Engineer: The target is a single-stranded DNA-binding protein from Planctomycetota, possibly just one domain of it.

Target sequence: MASYNRVILLGNLVRDIELKYTTSRLAVCQNAIAVNERRKNAAGEWVDETSFVDVTFFGRTAEVVAEYLGKGSPIFVEGKLKQDTWEKDGQKRSKLYVIVDRMQLIGSRNESKGSGAPRPQSNGNRFADQEQHVSPDMHVSEVGDGGFIDEDMPF

Starting binder, an 87-residue minibinder: GNSKKKRRVEVSLDLNAEGLTPRLERKYRRKFRRLLKKYQKGIGDSEGFRKFMKEIQKIDEEFVEDLKKEGLPPNPEYIIQIRFLNQ

Predicted starting complex, target first:
Amino acid sequence: MASYNRVILLGNLVRDIELKYTTSRLAVCQNAIAVNERRKNAAGEWVDETSFVDVTFFGRTAEVVAEYLGKGSPIFVEGKLKQDTWEKDGQKRSKLYVIVDRMQLIGSRNESKGSGAPRPQSNGNRFADQEQHVSPDMHVSEVGDGGFIDEDMPF
Amino acid sequence: GNSKKKRRVEVSLDLNAEGLTPRLERKYRRKFRRLLKKYQKGIGDSEGFRKFMKEIQKIDEEFVEDLKKEGLPPNPEYIIQIRFLNQ
């Protein structure tokens, strides 16, 4: 039995969306999610700390990110932590990142009322899950789970 | 829709010509580059993005078919990279 590996993040995409197609149907999108939290420092003051977590989207999830989201977009993801290792010039290198297998778009229920920036990157209108209730009309077709192992590998 | 808010993009193609005839290499470099040039001014939101994906798929299917007709492995190797700007 022995192991379990799940990561859940809620935060904001850090970089411009970059989508790669390596053959006719395998899409890959590599990005990071900024996750903020408040902490009390040694002086007793509340400060914000930001963690940047590398994430990779494969297949349909990558296309959904490119179709609806952009730099700065809020997003909820669930996936598994993956470590890649390789050598460069005799040095061993490694990278930890999350392979996303489920995601939810975070957005406004009624963008047209927002006016000032109604729609930004179309991600503001896509609420994926009930837990946030920001945009109940969400259509996220993530498939997640271990079934994406081949598509989940970074390259 | 989608043309209302075209997202600016940087697009590129990396086509592996190893194993291709010069004719196939020229044909498909031209087809992909023409497609990317068509969209270099921007890709619309949902509908525009899906249309772009369909056009890529159409070229890919034609490429596979041409490879089969010439007795070559029907596994074209290319990378199309799209970076969305102005988000």

Where is the site?

Analyst: It spans the target's Asp16 to Arg25, a strand with flanking loops, and Glu63 to Gly70, mostly helix. The binder faces it with its second strand and second helix. All structures and binding outcomes here are computed, and none is measured.

Engineer: The starting design is our parent sequence. What does Y78L do, in the loop before the binder's second strand?

Analyst: It underperforms in silico by a wide margin. Tyr78 rests against the target's Thr23, whereas the leucine variant has no reliable pose. Leucine may be a poor fit in this loop, though the contacts cannot show why.

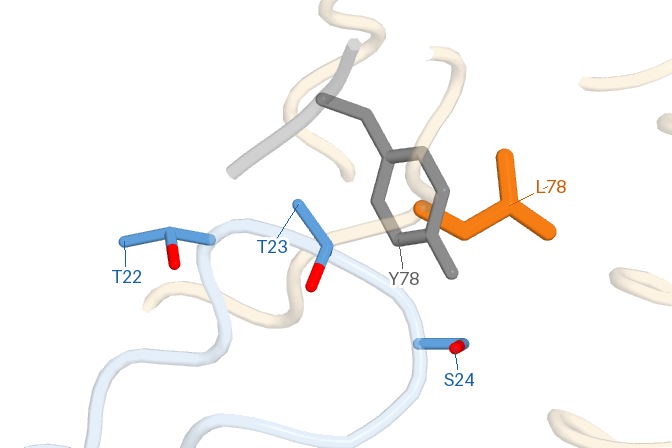
Y78L laid onto the parent's pose near the target's Thr22, Thr23 and Ser24, with the old side chain gray, the new one orange and target residues blue. Here and below, any dashes link polar atoms that lie close in one sampled model; the text goes by what most predictions agree on, which may be fewer bonds.

Engineer: What about R7V, R50Y and I82N together?

Analyst: The modelled interface deteriorates sharply, and the binder cannot be placed with confidence. In the parent, Arg7 hydrogen-bonds to the backbone of the target's Ala66, Arg50 forms a salt bridge with its Glu67, and Ile82 pairs with and lies against its Leu19. Losing either the positive charges or the hydrophobic cover could be responsible.

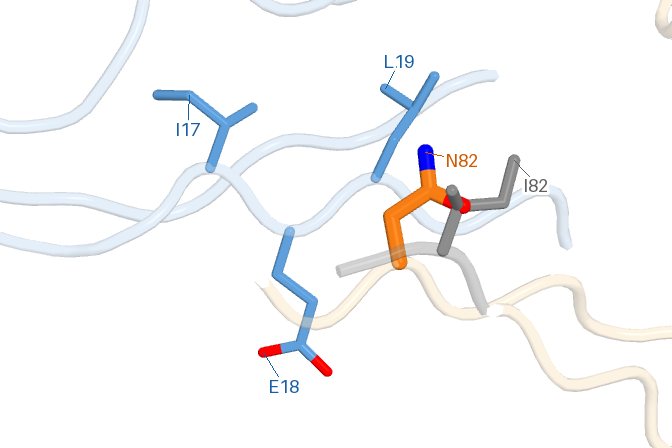
I82N laid onto the parent's pose, with the target's Ile17, Glu18 and Leu19.

Engineer: And I56L in the second helix, with Q81T in the second strand?

Analyst: That comes out ahead in the prediction. Ile56 has no steady contact, but in a shifted pose Leu56 reaches the target's Tyr21. Thr81 gives up glutamine's hydrogen bond to the target's Glu18 while still lying against Glu18 and Lys20. Leucine generally suits helices and threonine suits strands, so either may help. Both enter the parent sequence.

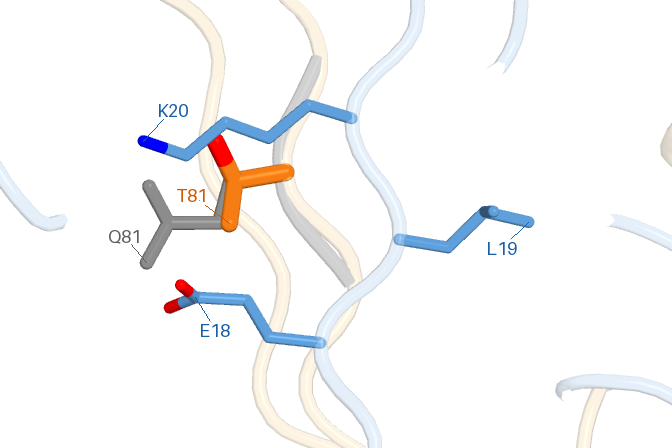
Q81T by the target's Glu18, Leu19 and Lys20, with the old binder laid onto the new pose.

Engineer: How does a trial of M53R, Y78L and T81R fare?

Analyst: It underperforms in silico. Met53 touches the target's Tyr21 and Glu63. Arg53 makes a salt bridge with Glu63, but leaves Tyr21 and approaches the target's like-charged Arg60. Leu78 keeps a backbone hydrogen bond to the target's Thr23 without tyrosine's packing, and Arg81 has the same neighbours as threonine. The new salt bridge apparently fails to offset the costs.

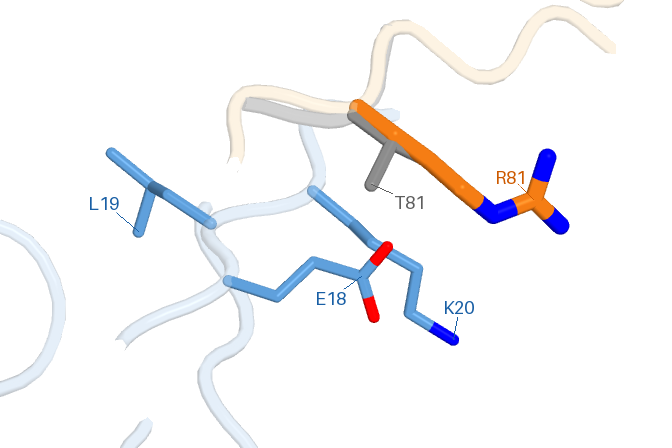
T81R beside the target's Glu18, Leu19 and Lys20.

Engineer: Suppose Y78L comes with P76V and F84R.

Analyst: The prediction puts that behind the parent, in a different pose. Val76 loses proline's backbone hydrogen bond to the target's Thr23, and Leu78 only grazes that loop. Phe84 pairs with the target's Ile17 and covers Ile17 and Ala66. Arg84 instead hydrogen-bonds to the backbones of Ala66 and Phe155 and forms a salt bridge with Asp152, in the target's tail. That looks like a poor trade for hydrophobic packing, although it is not tested alone.

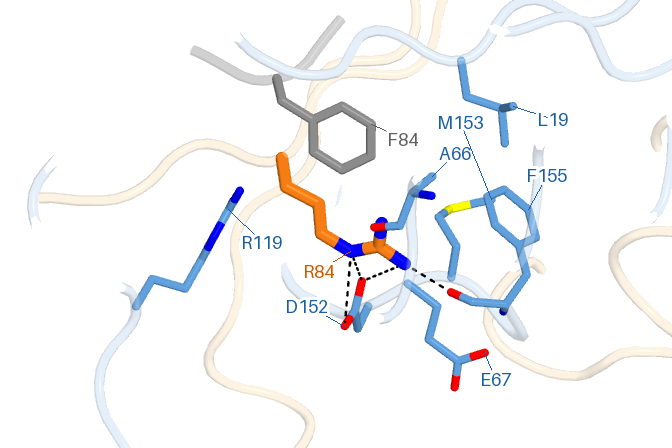
F84R among target residues including Leu19, Ala66, Asp152 and Phe155.

Engineer: What happens with M53L and Y78Q?

Analyst: The variant falls far behind in the prediction and finds no dependable pose. The substitutions alter the methionine that touches the target's Tyr21 and Glu63, and the tyrosine on its Thr23. This trial cannot separate their effects.

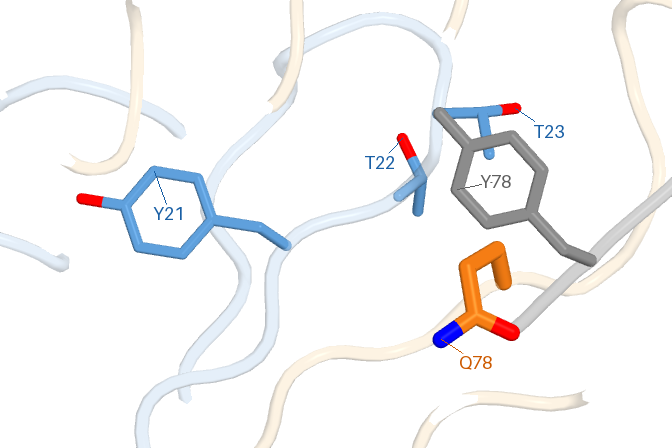
Y78Q with the target's Tyr21, Thr22 and Thr23.

Engineer: And T81N with Q87N, at the binder's C-terminus?

Analyst: The modelled interface deteriorates. Asn81 merely brushes the target's Glu18 and Lys20, where threonine sits snugly, and the binder's Phe49 loses the target's Glu63 as the pose shifts. Neither residue at 87 makes steady contact, so I suspect asparagine at 81, which is less suited to strands.

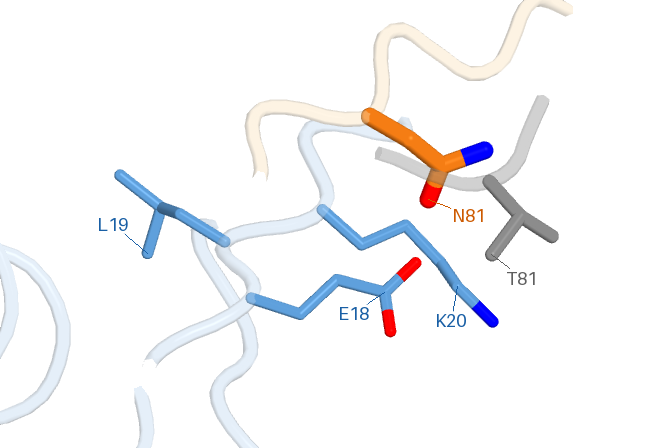
T81N next to the target's Glu18, Leu19 and Lys20.

Engineer: What if Y78L, T81R and F84R are combined?

Analyst: They underperform heavily in silico, with no trustworthy placement. The parent's side chains there meet the target's Thr23, Glu18, Lys20, Ile17 and Ala66, so packing is probably disturbed along the whole strand edge.

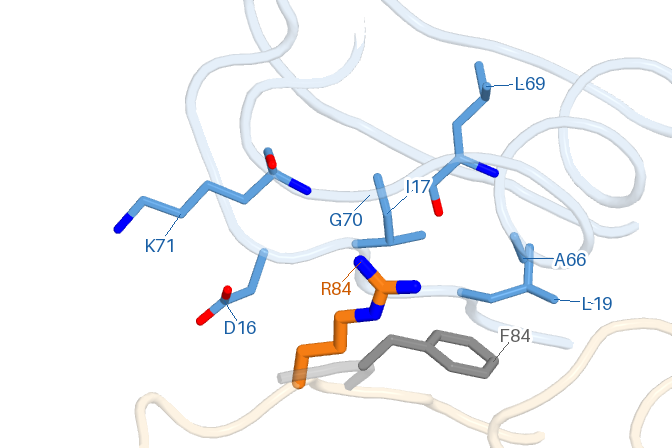
F84R laid onto the parent's pose, near target residues including Ile17, Leu19 and Ala66.

Engineer: What does P74L do alone, in the binder's loop?

Analyst: The modelled interface improves greatly. Pro74 has no steady contact and Leu74 only skims the target's Thr23, so direct contact explains little. The pose shifts: the binder's Ser46 gains a hydrogen bond to the target's Glu67, and Phe52 reaches the target's Tyr21, although the binder's Asp60 loses a salt bridge to the target's Arg25. Removing proline may let the loop settle differently. Leu74 joins the parent sequence.

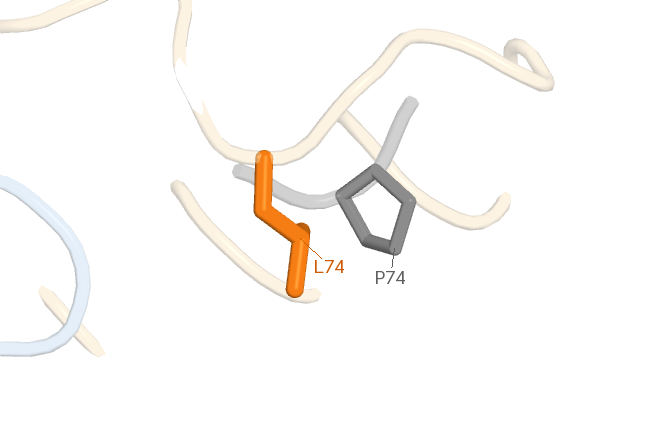
P74L with the old binder laid onto the new pose and no target residue close enough to draw.

Engineer: And M53L by itself?

Analyst: It comes out level in the prediction. Leucine touches the target's Tyr21 and Glu63 as methionine does, so either hydrophobic side chain seems adequate. That points toward Y78Q in the earlier pair, though the parent has since changed. Met53 stays.

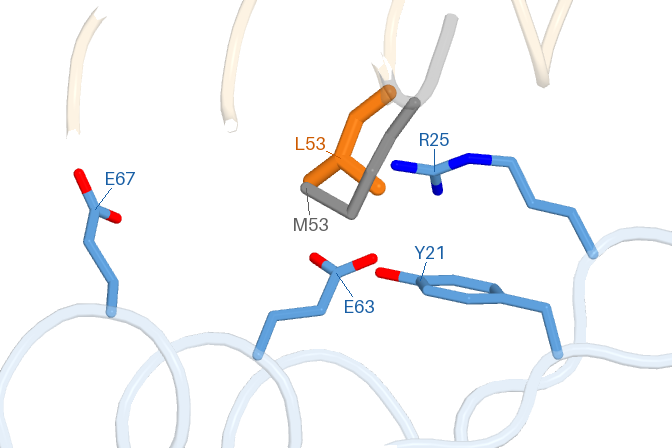
M53L with the target's Tyr21, Arg25, Glu63 and Glu67.

Engineer: How about D60L, Y78P and L85K?

Analyst: This set outperforms the parent in silico. Asp60 hydrogen-bonds to the backbone of the target's Ser24 and Arg25, whereas Leu60 lies against Tyr21 and Arg25, plausibly extending the hydrophobic cover. Pro78 trades tyrosine's contacts with the target's Tyr21 to Thr23 for one with Lys20. Lys85 settles against the target's Asp16, which leucine hardly reaches. The charges are complementary, though no salt bridge appears. The pose shifts, and no substitution can take sole credit. All three carry forward.

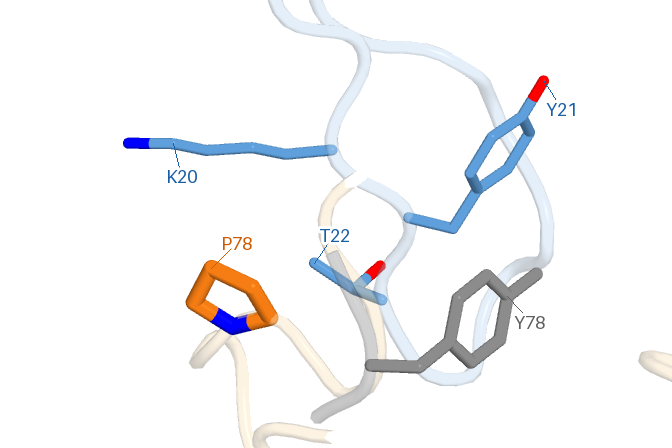
Y78P near the target's Lys20, Tyr21 and Thr22, with the old binder laid onto the new pose.

Engineer: What does L56F change?

Analyst: The modelled interface is about as good as before. Phenylalanine meets the target's Tyr21 just as leucine does, while the binder's Ile80 loses its packing there. The larger ring seems to offer no net gain, and Leu56 remains.

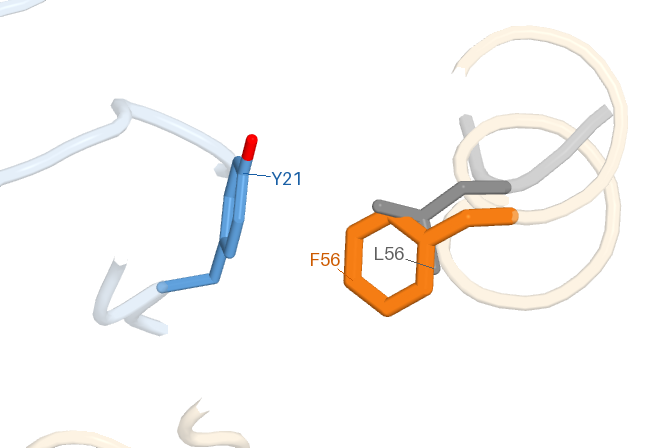
L56F beside the target's Tyr21.

Engineer: And E77M, I80V and K85F?

Analyst: They come out behind in the prediction. Val80 keeps the backbone pairing with the target's Tyr21 but, being shorter than isoleucine, loses the packing. Phe85 still touches the target's Asp16, without a complementary charge, and residue 77 remains peripheral. Either loss could matter.

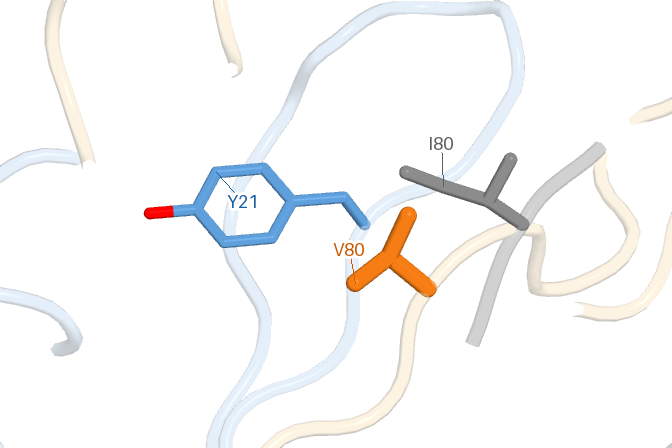
I80V at the target's Tyr21, with the old binder laid onto the new pose.

Engineer: What follows from P78I with K85L?

Analyst: The modelled interface deteriorates severely. Ile78 gives up proline's contact with the target's Lys20, and Leu85 scarcely reaches its Asp16. As the pose shifts, the binder's Ser46 loses its hydrogen bond to the target's Tyr68. Leu60 is still present, which suggests that Pro78, Lys85 or both matter in this parent.

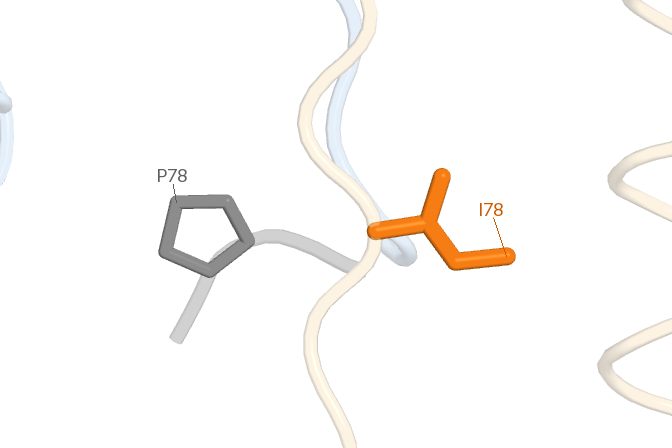
P78I with the old binder laid onto the new pose and no target residue within drawing range.

Engineer: How do F49E, L74K and P76F fare?

Analyst: Far behind in the prediction, with no credible pose. Phe49 lies across the target's Glu63, Ala66 and Glu67, so glutamate would remove a ring and put negative charge beside acidic residues. That is my main suspect, but the loop substitutions near the target's Thr22 and Thr23 may contribute.

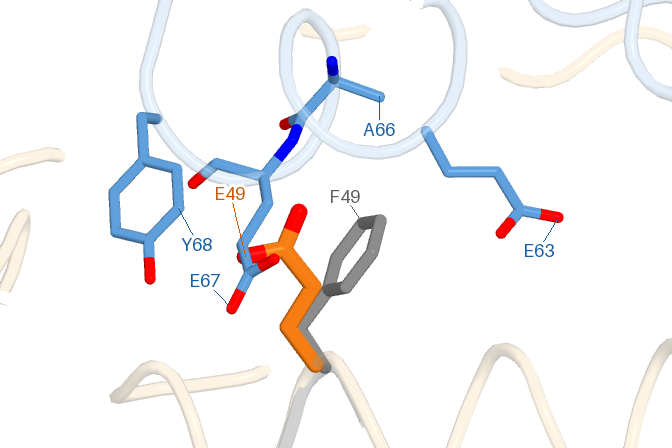
F49E laid onto the parent's pose, facing the target's Glu63, Ala66, Glu67 and Tyr68.

Engineer: And L60N, R83I and K85L?

Analyst: The variant underperforms badly in silico, and its placement is uncertain. It removes the leucine covering the target's Tyr21 and Arg25, the arginine salt-bridged to its Glu18, and the lysine beside its Asp16. Lost packing and lost charge pairing are both plausible causes.

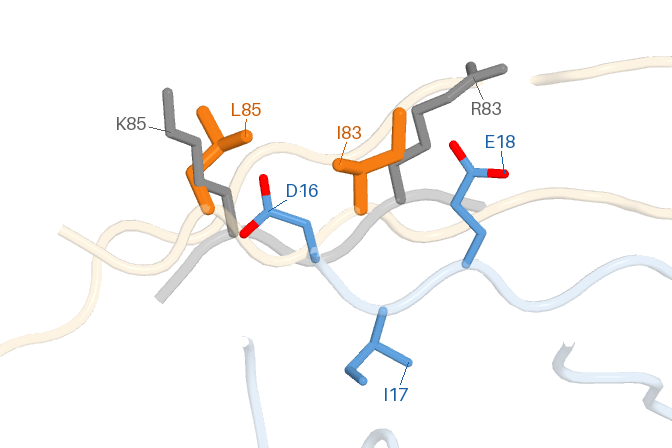
R83I and K85L laid onto the parent's pose, by the target's Asp16, Ile17 and Glu18.

Engineer: What about L74D?

Analyst: The prediction is essentially unchanged. Leu74 now rests on the target's Thr23 and aspartate only grazes it, so that contact seems dispensable. This fits the earlier gain coming from removing proline. Leu74 is kept.

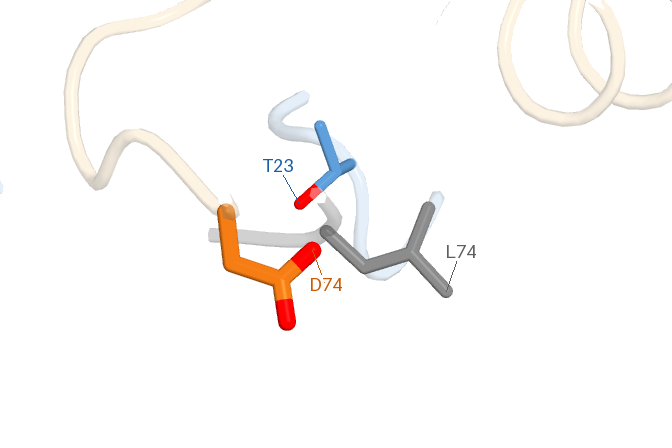
L74D near the target's Thr23.

Engineer: Which design is best overall?

Analyst: The one carrying I56L, D60L, P74L, Y78P, Q81T and L85K. It far outperforms the start in silico, with a confidently predicted interface.

Final sequence: GNSKKKRRVEVSLDLNAEGLTPRLERKYRRKFRRLLKKYQKGIGDSEGFRKFMKELQKILEEFVEDLKKEGLPLNPEPIITIRFKNQ

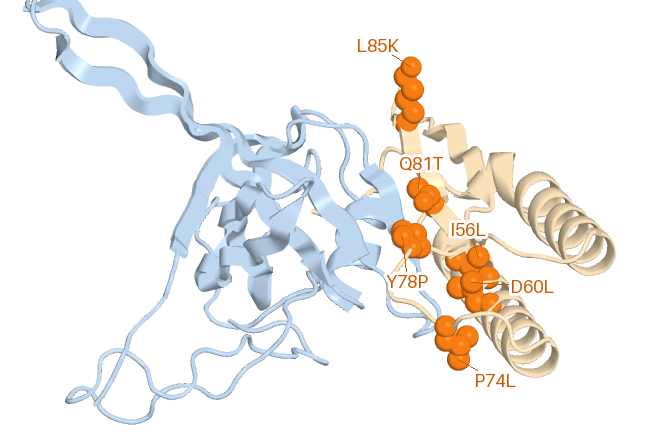
The whole final complex, with the target pale blue, the binder pale orange and side chains that differ from the start as orange spheres.

Engineer: So what does this target want from a binder?

Analyst: The predictions favor a strand, binder residues 79 to 84, whose backbone pairs with the target's Ile17, Leu19 and Tyr21. They favor hydrophobic side chains at binder positions 56, 60 and 80 around the target's Tyr21, methionine or leucine at 53, and phenylalanines at 49 and 84 by the target's Ala66. On the polar side, the binder's Thr81 lies against the target's Glu18 and Lys20, while its Arg83 and Lys85 complement the acidic Glu18 and Asp16. In the binder's loop, leucine or aspartate serves at 74, and proline at 78 in the final context.

The predictions disfavor proline at 74 and, in the starting design, leucine at 78. Variants with charge at 49, 53 or 84, asparagine at 81 or 82, or a hydrophobic replacement for Lys85 also fall behind. Those substitutions only appear in combinations, so their individual effects remain inferences.